# Reshaping a minibinder against a DUF4325 protein

An arginine on a loop of the target offers a binder several kinds of chemistry at once: a positive charge, hydrogen bond donors and a long side chain to lie against. It belongs to a DUF4325 domain-containing protein from Gammaproteobacteria, paired here with a helical minibinder of 94 residues.

Target sequence: MKTKKLKNIVVTDFHPKPYGRYTTDGPGCELSSGEVFRDKVLAPALRDYDLVHVDLTGYNRYGRSFLDEAFGGLIRESGFNYQELKEKLTYDHESVKSILQVIDERIEAAERDRNS

Starting binder: HRITAEEFMEVYSEFNDALGLYMEGKLSLEDAVAIARNFAREYGKLTEADQDRFAKFFADQLFDDEIEEVIEILESVGSGNAEEFLRRFRRALQ

Modelled complex:
């Protein structure tokens, strides 16, 4: 019986106040953006582990563009589909639950666009 | 004097934090306007290119209800710099 390999990602370890969509959006976005988080942290973890949990706790002001590029971008840019993400990816924020609804909606929108 | 884009990121961060508190009912409109006045003053010190860049950046980051409140707050500031930001911000939203 194989044990599933789990990765826990704390977003504030990546950047204390993530911002921006693309690396080129503005000062510091080469370190803070949704593109960077997706490509350097989240997508590699999803490829290497059976289960990935993303803990968004510690920062409350994630921008729409950051969340869309980091999570919706998994389907648009990183080659994942909705079923794979449902099986492998979870996320939570201890206090700001509306962030989770945004992430859900952006992943679903990206899947709809992939199928159109 | 002029401000760099890097220095302005701190000004942006302060206003963005204030917006969050305002949306939660933890900051009065008067206090939000005071912080936005500083934001507008420092925005006026950016190059025209950086003004365009930051207006677009801010517009892309915000949710629809936050956009409405930013407009209200900066209209309440009423300075020429606030109006210049709003002009670029509204264009970026189109």
């Amino acid at each position: 019986m194989k044990t599933k390999k789990l990765k826990n990602i704390v977003v504030t370890d990546f950047h204390p106040k993530p911002y921006g969509r693309y690396t080129t959006d503005g000062p510091g976005c080469e370190l803070s953006s949704g593109e960077v988080f997706r490509d350097k942290v989240l997508a590699p973890a999803l490829r290497d582990y059976d289960l990935v949990h993303v803990d968004l706790t510690g920062y409350n002001r994630y921008g729409r563009s950051f969340l869309d590029e980091a999570f919706g971008g998994l389907i648009r840019e990183s080659g994942f589909n909705y079923q794979e993400l449902k099986e492998k990816l979870t996320y939570d924020h201890e206090s700001v639950k509306s962030i989770l609804q945004v992430i859900d909606e952006r992943i679903e929108a990206a899947e709809r666009d992939r199928n159109s | 004097h002029r401000i760099t884009a890097e220095e302005f990121m701190e000004v942006y961060s302060e206003f963005n934090d204030a917006l969050g508190l305002y949306m939660e009912g933890k900051l009065s409109l008067e206090d939000a306007v005071a912080i936005a006045r500083n934001f507008a003053r420092e925005y006026g010190k950016l190059t025209e290119a950086d003004q365009d860049r930051f207006a677009k950046f801010f517009a892309d980051q915000l949710f629809d209800d936050e956009i409405e409140e930013v407009i209200e707050i900066l209209e309440s500031v009423g300075s020429g710099n606030a109006e210049e930001f709003l002009r670029r911000f509204r264009r970026a939203l189109q």

All structures and binding outcomes here are computed predictions, not measurements.

That arginine, target R61, initially meets binder N16 and E66. Nearby, binder D60, Q61 and F63 gather around target R64, while binder E6, M9, F54 and F57 cover a loop region that includes target Y19 and P27. Each trial mutates the baseline, meaning the best design so far, and is judged against it.

## Trial 1: Q61W

Binder Q61, on helix 3, hydrogen bonds to target S65 and the backbone of target G20, and its own backbone pairs with that of target R64. With tryptophan here, the design comes out behind in the prediction.

W61 keeps the backbone pairing and rests against target Y19, Y62 and G63, while binder D60 gains packing with target S65. The glutamine's other hydrogen bonds disappear, and the added packing apparently does not repay their loss.

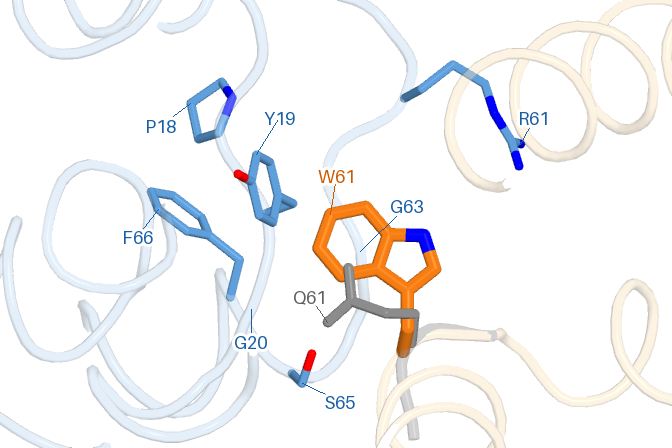
Binder Q61W near target Y19, G20, G63 and S65, with the old side chain in gray, the new one in orange and target residues in blue. Each close-up shows one of several predicted models, with close polar atoms joined by dashes; some don't hold up in repeat predictions, and the text doesn't count them.

## Trial 2: D60S

On helix 3, binder D60 forms salt bridges with target R21 and R64 and a backbone hydrogen bond to R64, but lies near the like charge of target D25. The prediction puts serine behind the baseline.

S60 makes a backbone hydrogen bond to target S65, and binder S13 gains a hydrogen bond to target K17. Losing the salt bridges probably costs more than removing the repulsion saves.

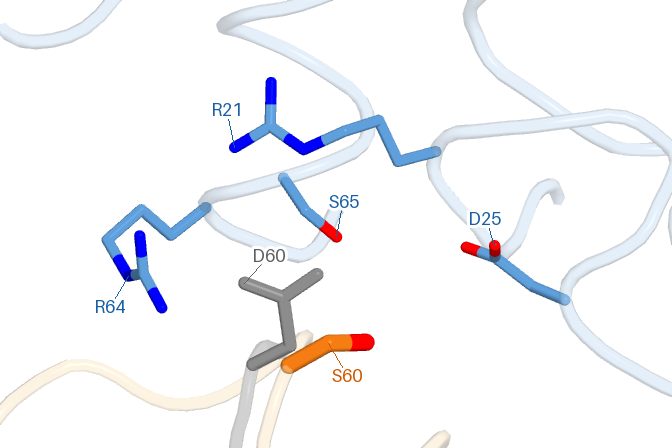
Binder D60S with target R21, D25, R64 and S65.

## Trial 3: F57W and Q61Y

Both mutations enlarge side chains on helix 3, where binder F57 lies against target Y19 and D25, and binder Q61 bonds to target G20, R64 and S65. The pair comes out far behind in the prediction.

The binder cannot be placed reliably, so its new contacts are unknown, and this trial alone cannot divide the blame.

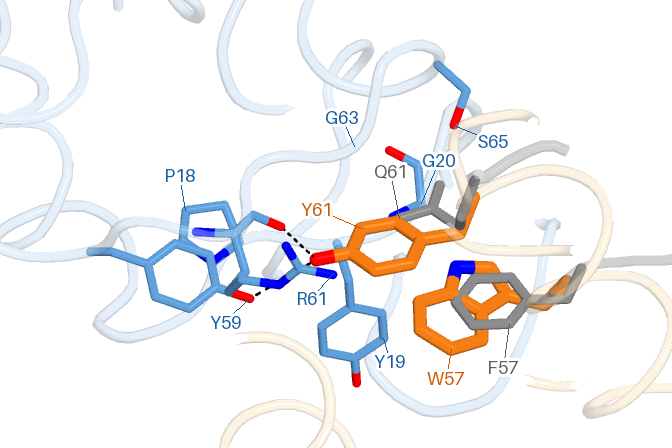
Binder F57W and Q61Y near target Y19, G20, R61 and S65.

## Trial 4: D60N

Asparagine keeps roughly the shape of binder D60 while removing the charge that pairs with target R21 and R64. This design falls behind in the prediction.

N60 only grazes target R64 and S65. Since both neutral replacements lose the salt bridges and fare worse, the negative charge itself seems to matter.

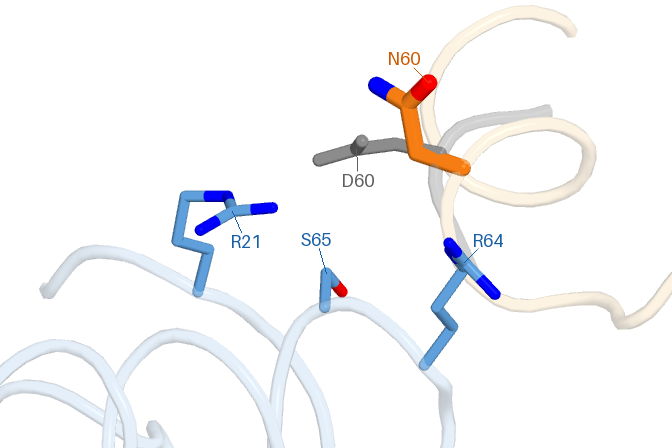
Binder D60N beside target R21, R64 and S65.

## Trial 5: G20Y

Binder G20, on helix 1, makes only glancing contact with target R61. Giving it a tyrosine side chain leaves the design far behind in the prediction.

No dependable arrangement of the complex emerges. Glycine may mark a spot with little spare room, but there are no contacts to confirm this.

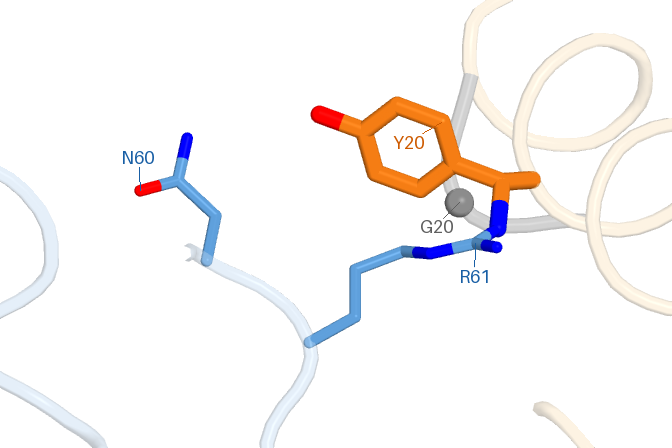
Binder G20Y beside target N60 and R61.

## Trial 6: Q61Y

Tyrosine again replaces binder Q61, the partner of target G20, R64 and S65, this time with binder F57 intact. The single mutation comes out far behind in the prediction.

The binder's placement is uncertain. Q61Y is thus sufficient for a large setback like that of trial 3, and the effect of F57W remains unknown. Size alone is an unlikely explanation, because the larger tryptophan does less harm.

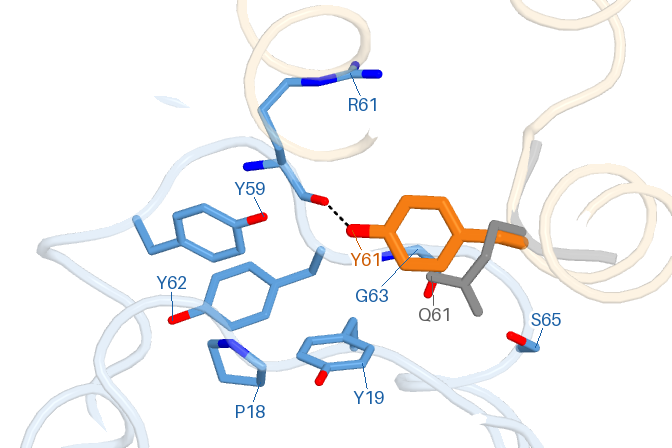
Binder Q61Y among target Y19, R61, Y62, G63 and S65.

## Trial 7: A59V

Binder A59, on helix 3, just brushes target R64. With valine, the design comes out about level in the prediction, so the starting sequence remains the baseline.

V59 has no consistent contact with the target, which suggests that its extra carbons lie outside the working interface.

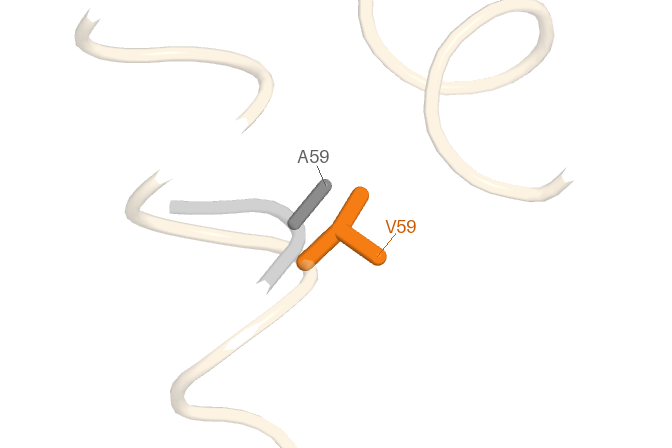
Binder A59V, with no target residue close enough to be drawn.

## Trial 8: F54W and L74F

Binder F54, on helix 3, rests on target P27, while binder L74, on helix 4, has no lasting target contact. Enlarging both puts the design far behind in the prediction.

The modelled complex is too uncertain to show new contacts. Tryptophan might crowd the proline, or phenylalanine might disturb the binder's own packing, and the two effects cannot be separated.

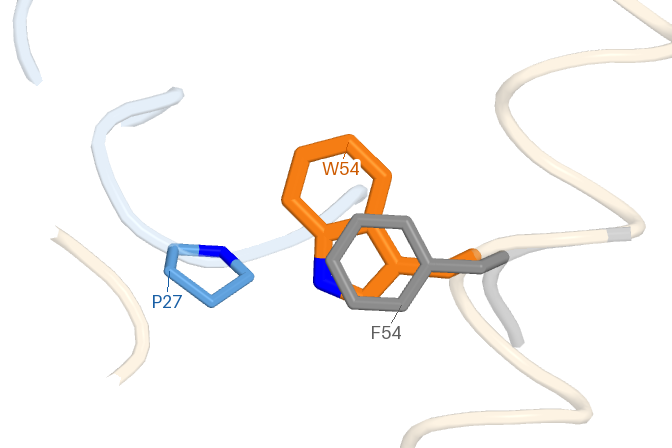
Binder F54W next to target P27.

## Trial 9: E6I and R53V

Binder E6, on helix 1, lies against target P27, and binder R53, on helix 3, hydrogen bonds to the backbone of target D25. When both become branched and nonpolar, the design comes out behind in the prediction.

Neither new residue can be located with confidence. Isoleucine and valine generally suit helices less well than the residues they replace, which is one possible cause.

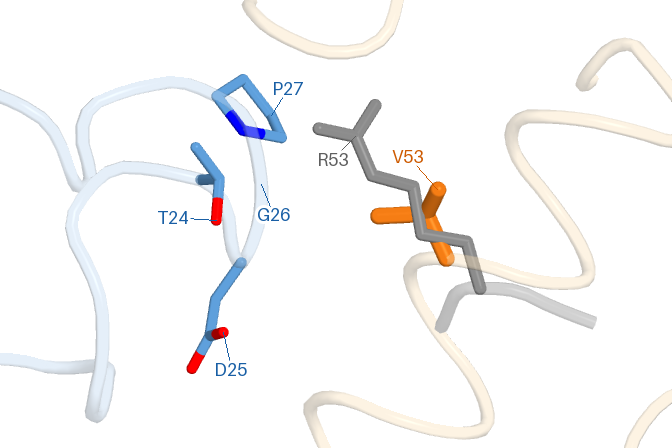
Binder R53V near target T24, D25, G26 and P27.

## Trial 10: F54M

Flexible methionine replaces the rigid ring of binder F54, which sits against target P27. The mutation comes out ahead in the prediction and joins the baseline.

M54 only skims target D25, G26 and P27, so added packing does not explain the gain. Perhaps a slimmer, adaptable side chain lets the neighboring residues settle more comfortably against this loop.

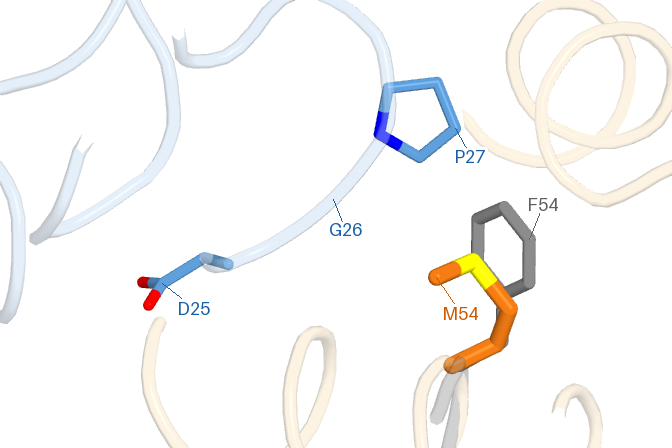
Binder F54M alongside target D25, G26 and P27.

## Trial 11: M54N and L62Q

Binder M54 lightly touches target D25, G26 and P27, and binder L62, in the loop after helix 3, brushes target R61 and R64. Turning both into polar amides sends the design far behind the new baseline in the prediction.

No reliable binding geometry is found. One or both nonpolar residues may support the binder's shape despite making little target contact.

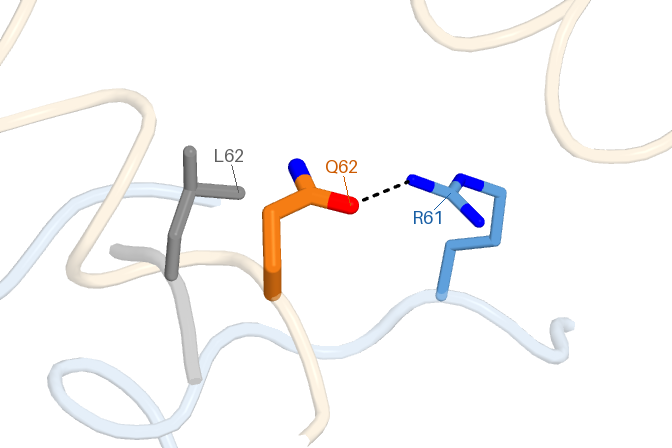
Binder L62Q near target R61.

## Trial 12: G20Y

Binder G20, at the edge of target R61, again becomes tyrosine, now in the baseline carrying M54. It comes out far behind in the prediction.

Y20 lies against target R61, but binder N16 loses its backbone hydrogen bond to that arginine. The ring may displace R61 from a more useful position. A new contact has to be weighed against what its neighbors lose.

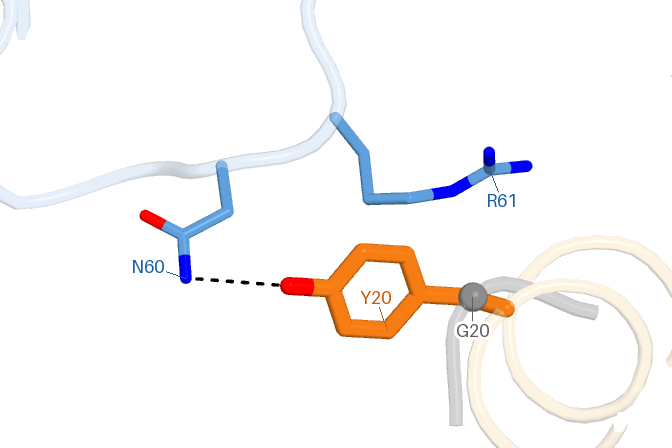
Binder G20Y with target N60 and R61.

## Trial 13: L62Y

Tyrosine replaces binder L62, the loop residue in faint contact with target R61 and R64. In the prediction, this design lands far behind.

Y62 touches the same residues just as faintly, while binder Q61 loses its hydrogen bond to the backbone of target G20. Leucine may help hold its neighbor in position, an inference also compatible with trial 11.

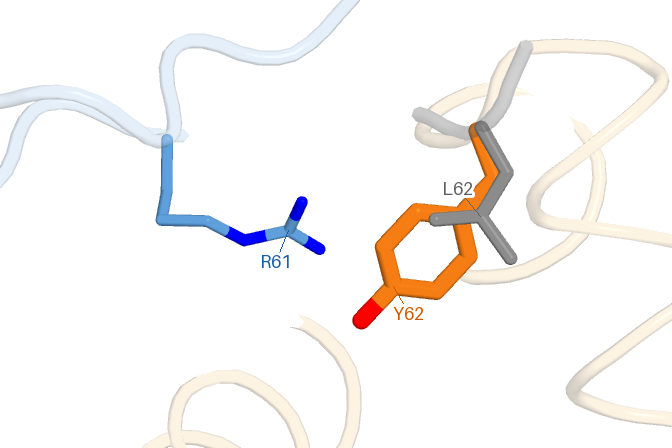
Binder L62Y beside target R61.

## Trial 14: Q61M

In the current baseline, binder Q61 hydrogen bonds to the backbones of target G20 and R64. Methionine, similar in length but nonpolar, comes out behind in the prediction.

M61 retains the backbone pairing with R64 and nestles against target Y19 and G63, but loses the bond to G20. Together with the tryptophan and tyrosine results, this suggests that the site prefers glutamine's amide to extra nonpolar surface.

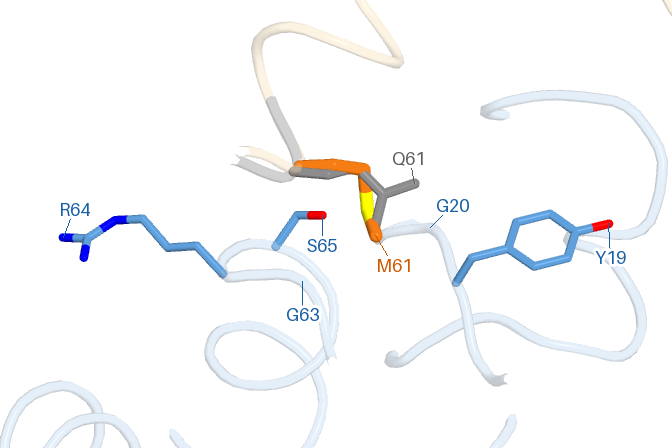
Binder Q61M among target Y19, G20, G63, R64 and S65.

## Trial 15: H1N and R53M

Binder H1, at the start of the chain, has no stable target contact, and binder R53 now only skirts target T24 through P27. Together the mutations come out ahead in the prediction, and both are carried forward with M54.

N1 likewise finds no steady partner, M53 lightly touches target D25 through P27, and binder F57 gains packing against target C29. Its location makes R53M the likelier contributor, perhaps by letting helix 3 settle against the loop, but neither mutation is tested alone. Trial 9, which includes valine here, cautions against assuming that any nonpolar residue would do.

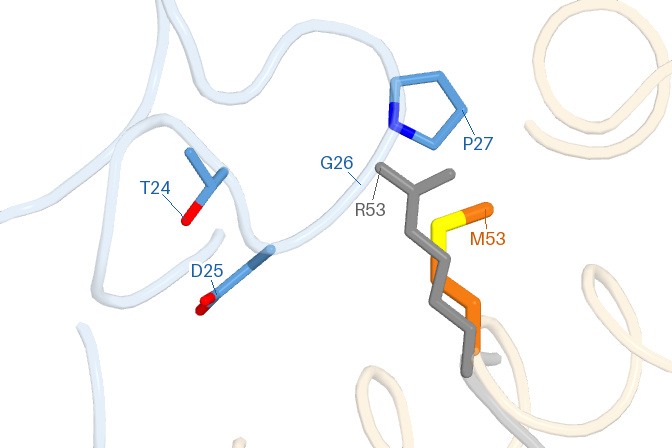
Binder R53M near target T24, D25, G26 and P27.

## Trial 16: N16S

Binder N16, on helix 1, hydrogen bonds to target R61 through both backbone and side chain. Shortening it to serine puts the design behind in the prediction.

S16 makes the same kinds of bonds, so the contacts do not explain the difference. The smaller side chain may simply cover less of the arginine.

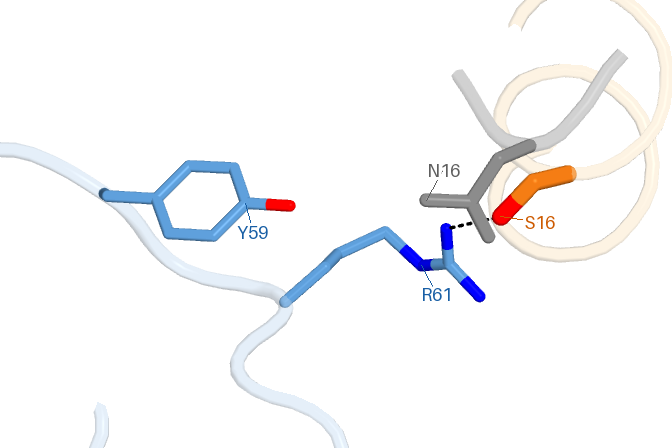
Binder N16S beside target Y59 and R61.

## Trial 17: N16Y

Binder N16, with its hydrogen bonds to target R61, now becomes tyrosine. The design comes out ahead in the prediction and becomes the baseline.

Y16 keeps the backbone hydrogen bond to R61, bonds to that arginine's own backbone and lies against it. Elsewhere, binder M53 settles onto target D25, and binder D60 gains packing and a backbone pairing with target S65. Tyrosine probably suits this position because it combines hydrogen bonding with a broad surface that asparagine and serine lack.

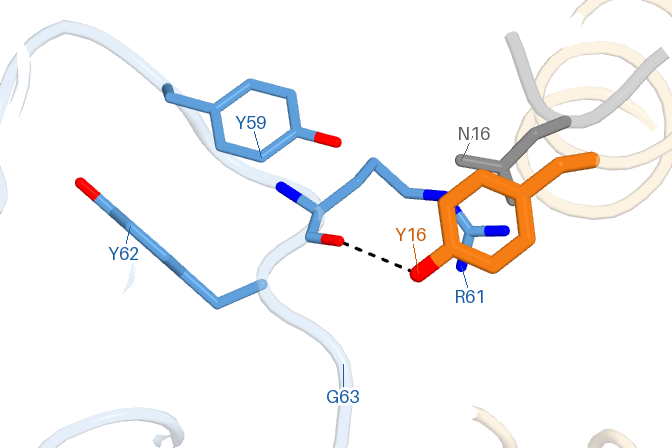
Binder N16Y with target Y59, R61, Y62 and G63.

## The resulting design

The best design carries H1N, N16Y, R53M and F54M. It comes out far ahead of the start in the prediction, with a confidently modelled interface.

Final binder: NRITAEEFMEVYSEFYDALGLYMEGKLSLEDAVAIARNFAREYGKLTEADQDMMAKFFADQLFDDEIEEVIEILESVGSGNAEEFLRRFRRALQ

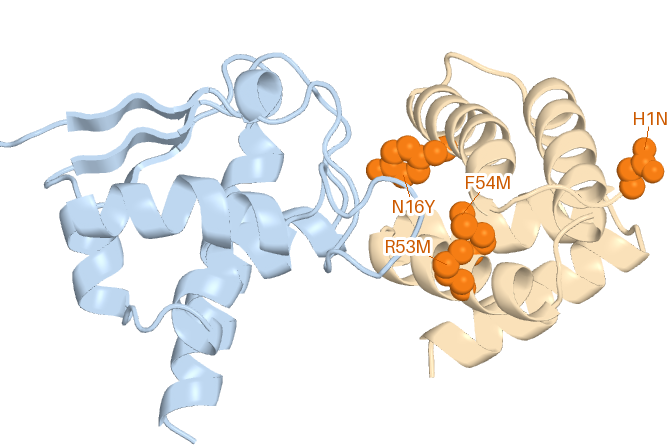
The whole final complex, with the target in pale blue, the binder in pale orange and side chains that differ from the start as orange spheres.

## What this target wants from a binder

The predictions favor a polar center: aspartate at binder position 60 to pair with target R21 and R64, and glutamine at 61 to bond with target S65 and the backbone of target G20. Target R61 is best served, among the variants tried, by tyrosine at binder position 16, alongside a salt bridge from binder E66.

Along target D25 through P27, the favored design uses flexible methionines at binder positions 54 and 53, although only the former is tested alone. Binder A5, E6 and M9 cover target P27, binder F57 meets target Y19, G20 and C29, and binder F63 rests on target G63, R64 and V102. These residues carry modelled contacts, but no trial isolates their preferences.

The predictions argue against neutralizing binder D60, trading the amide of Q61 for nonpolar or aromatic surface, or putting tyrosine in place of binder G20 or L62. Added bulk appears to help where it preserves the surrounding hydrogen bonds.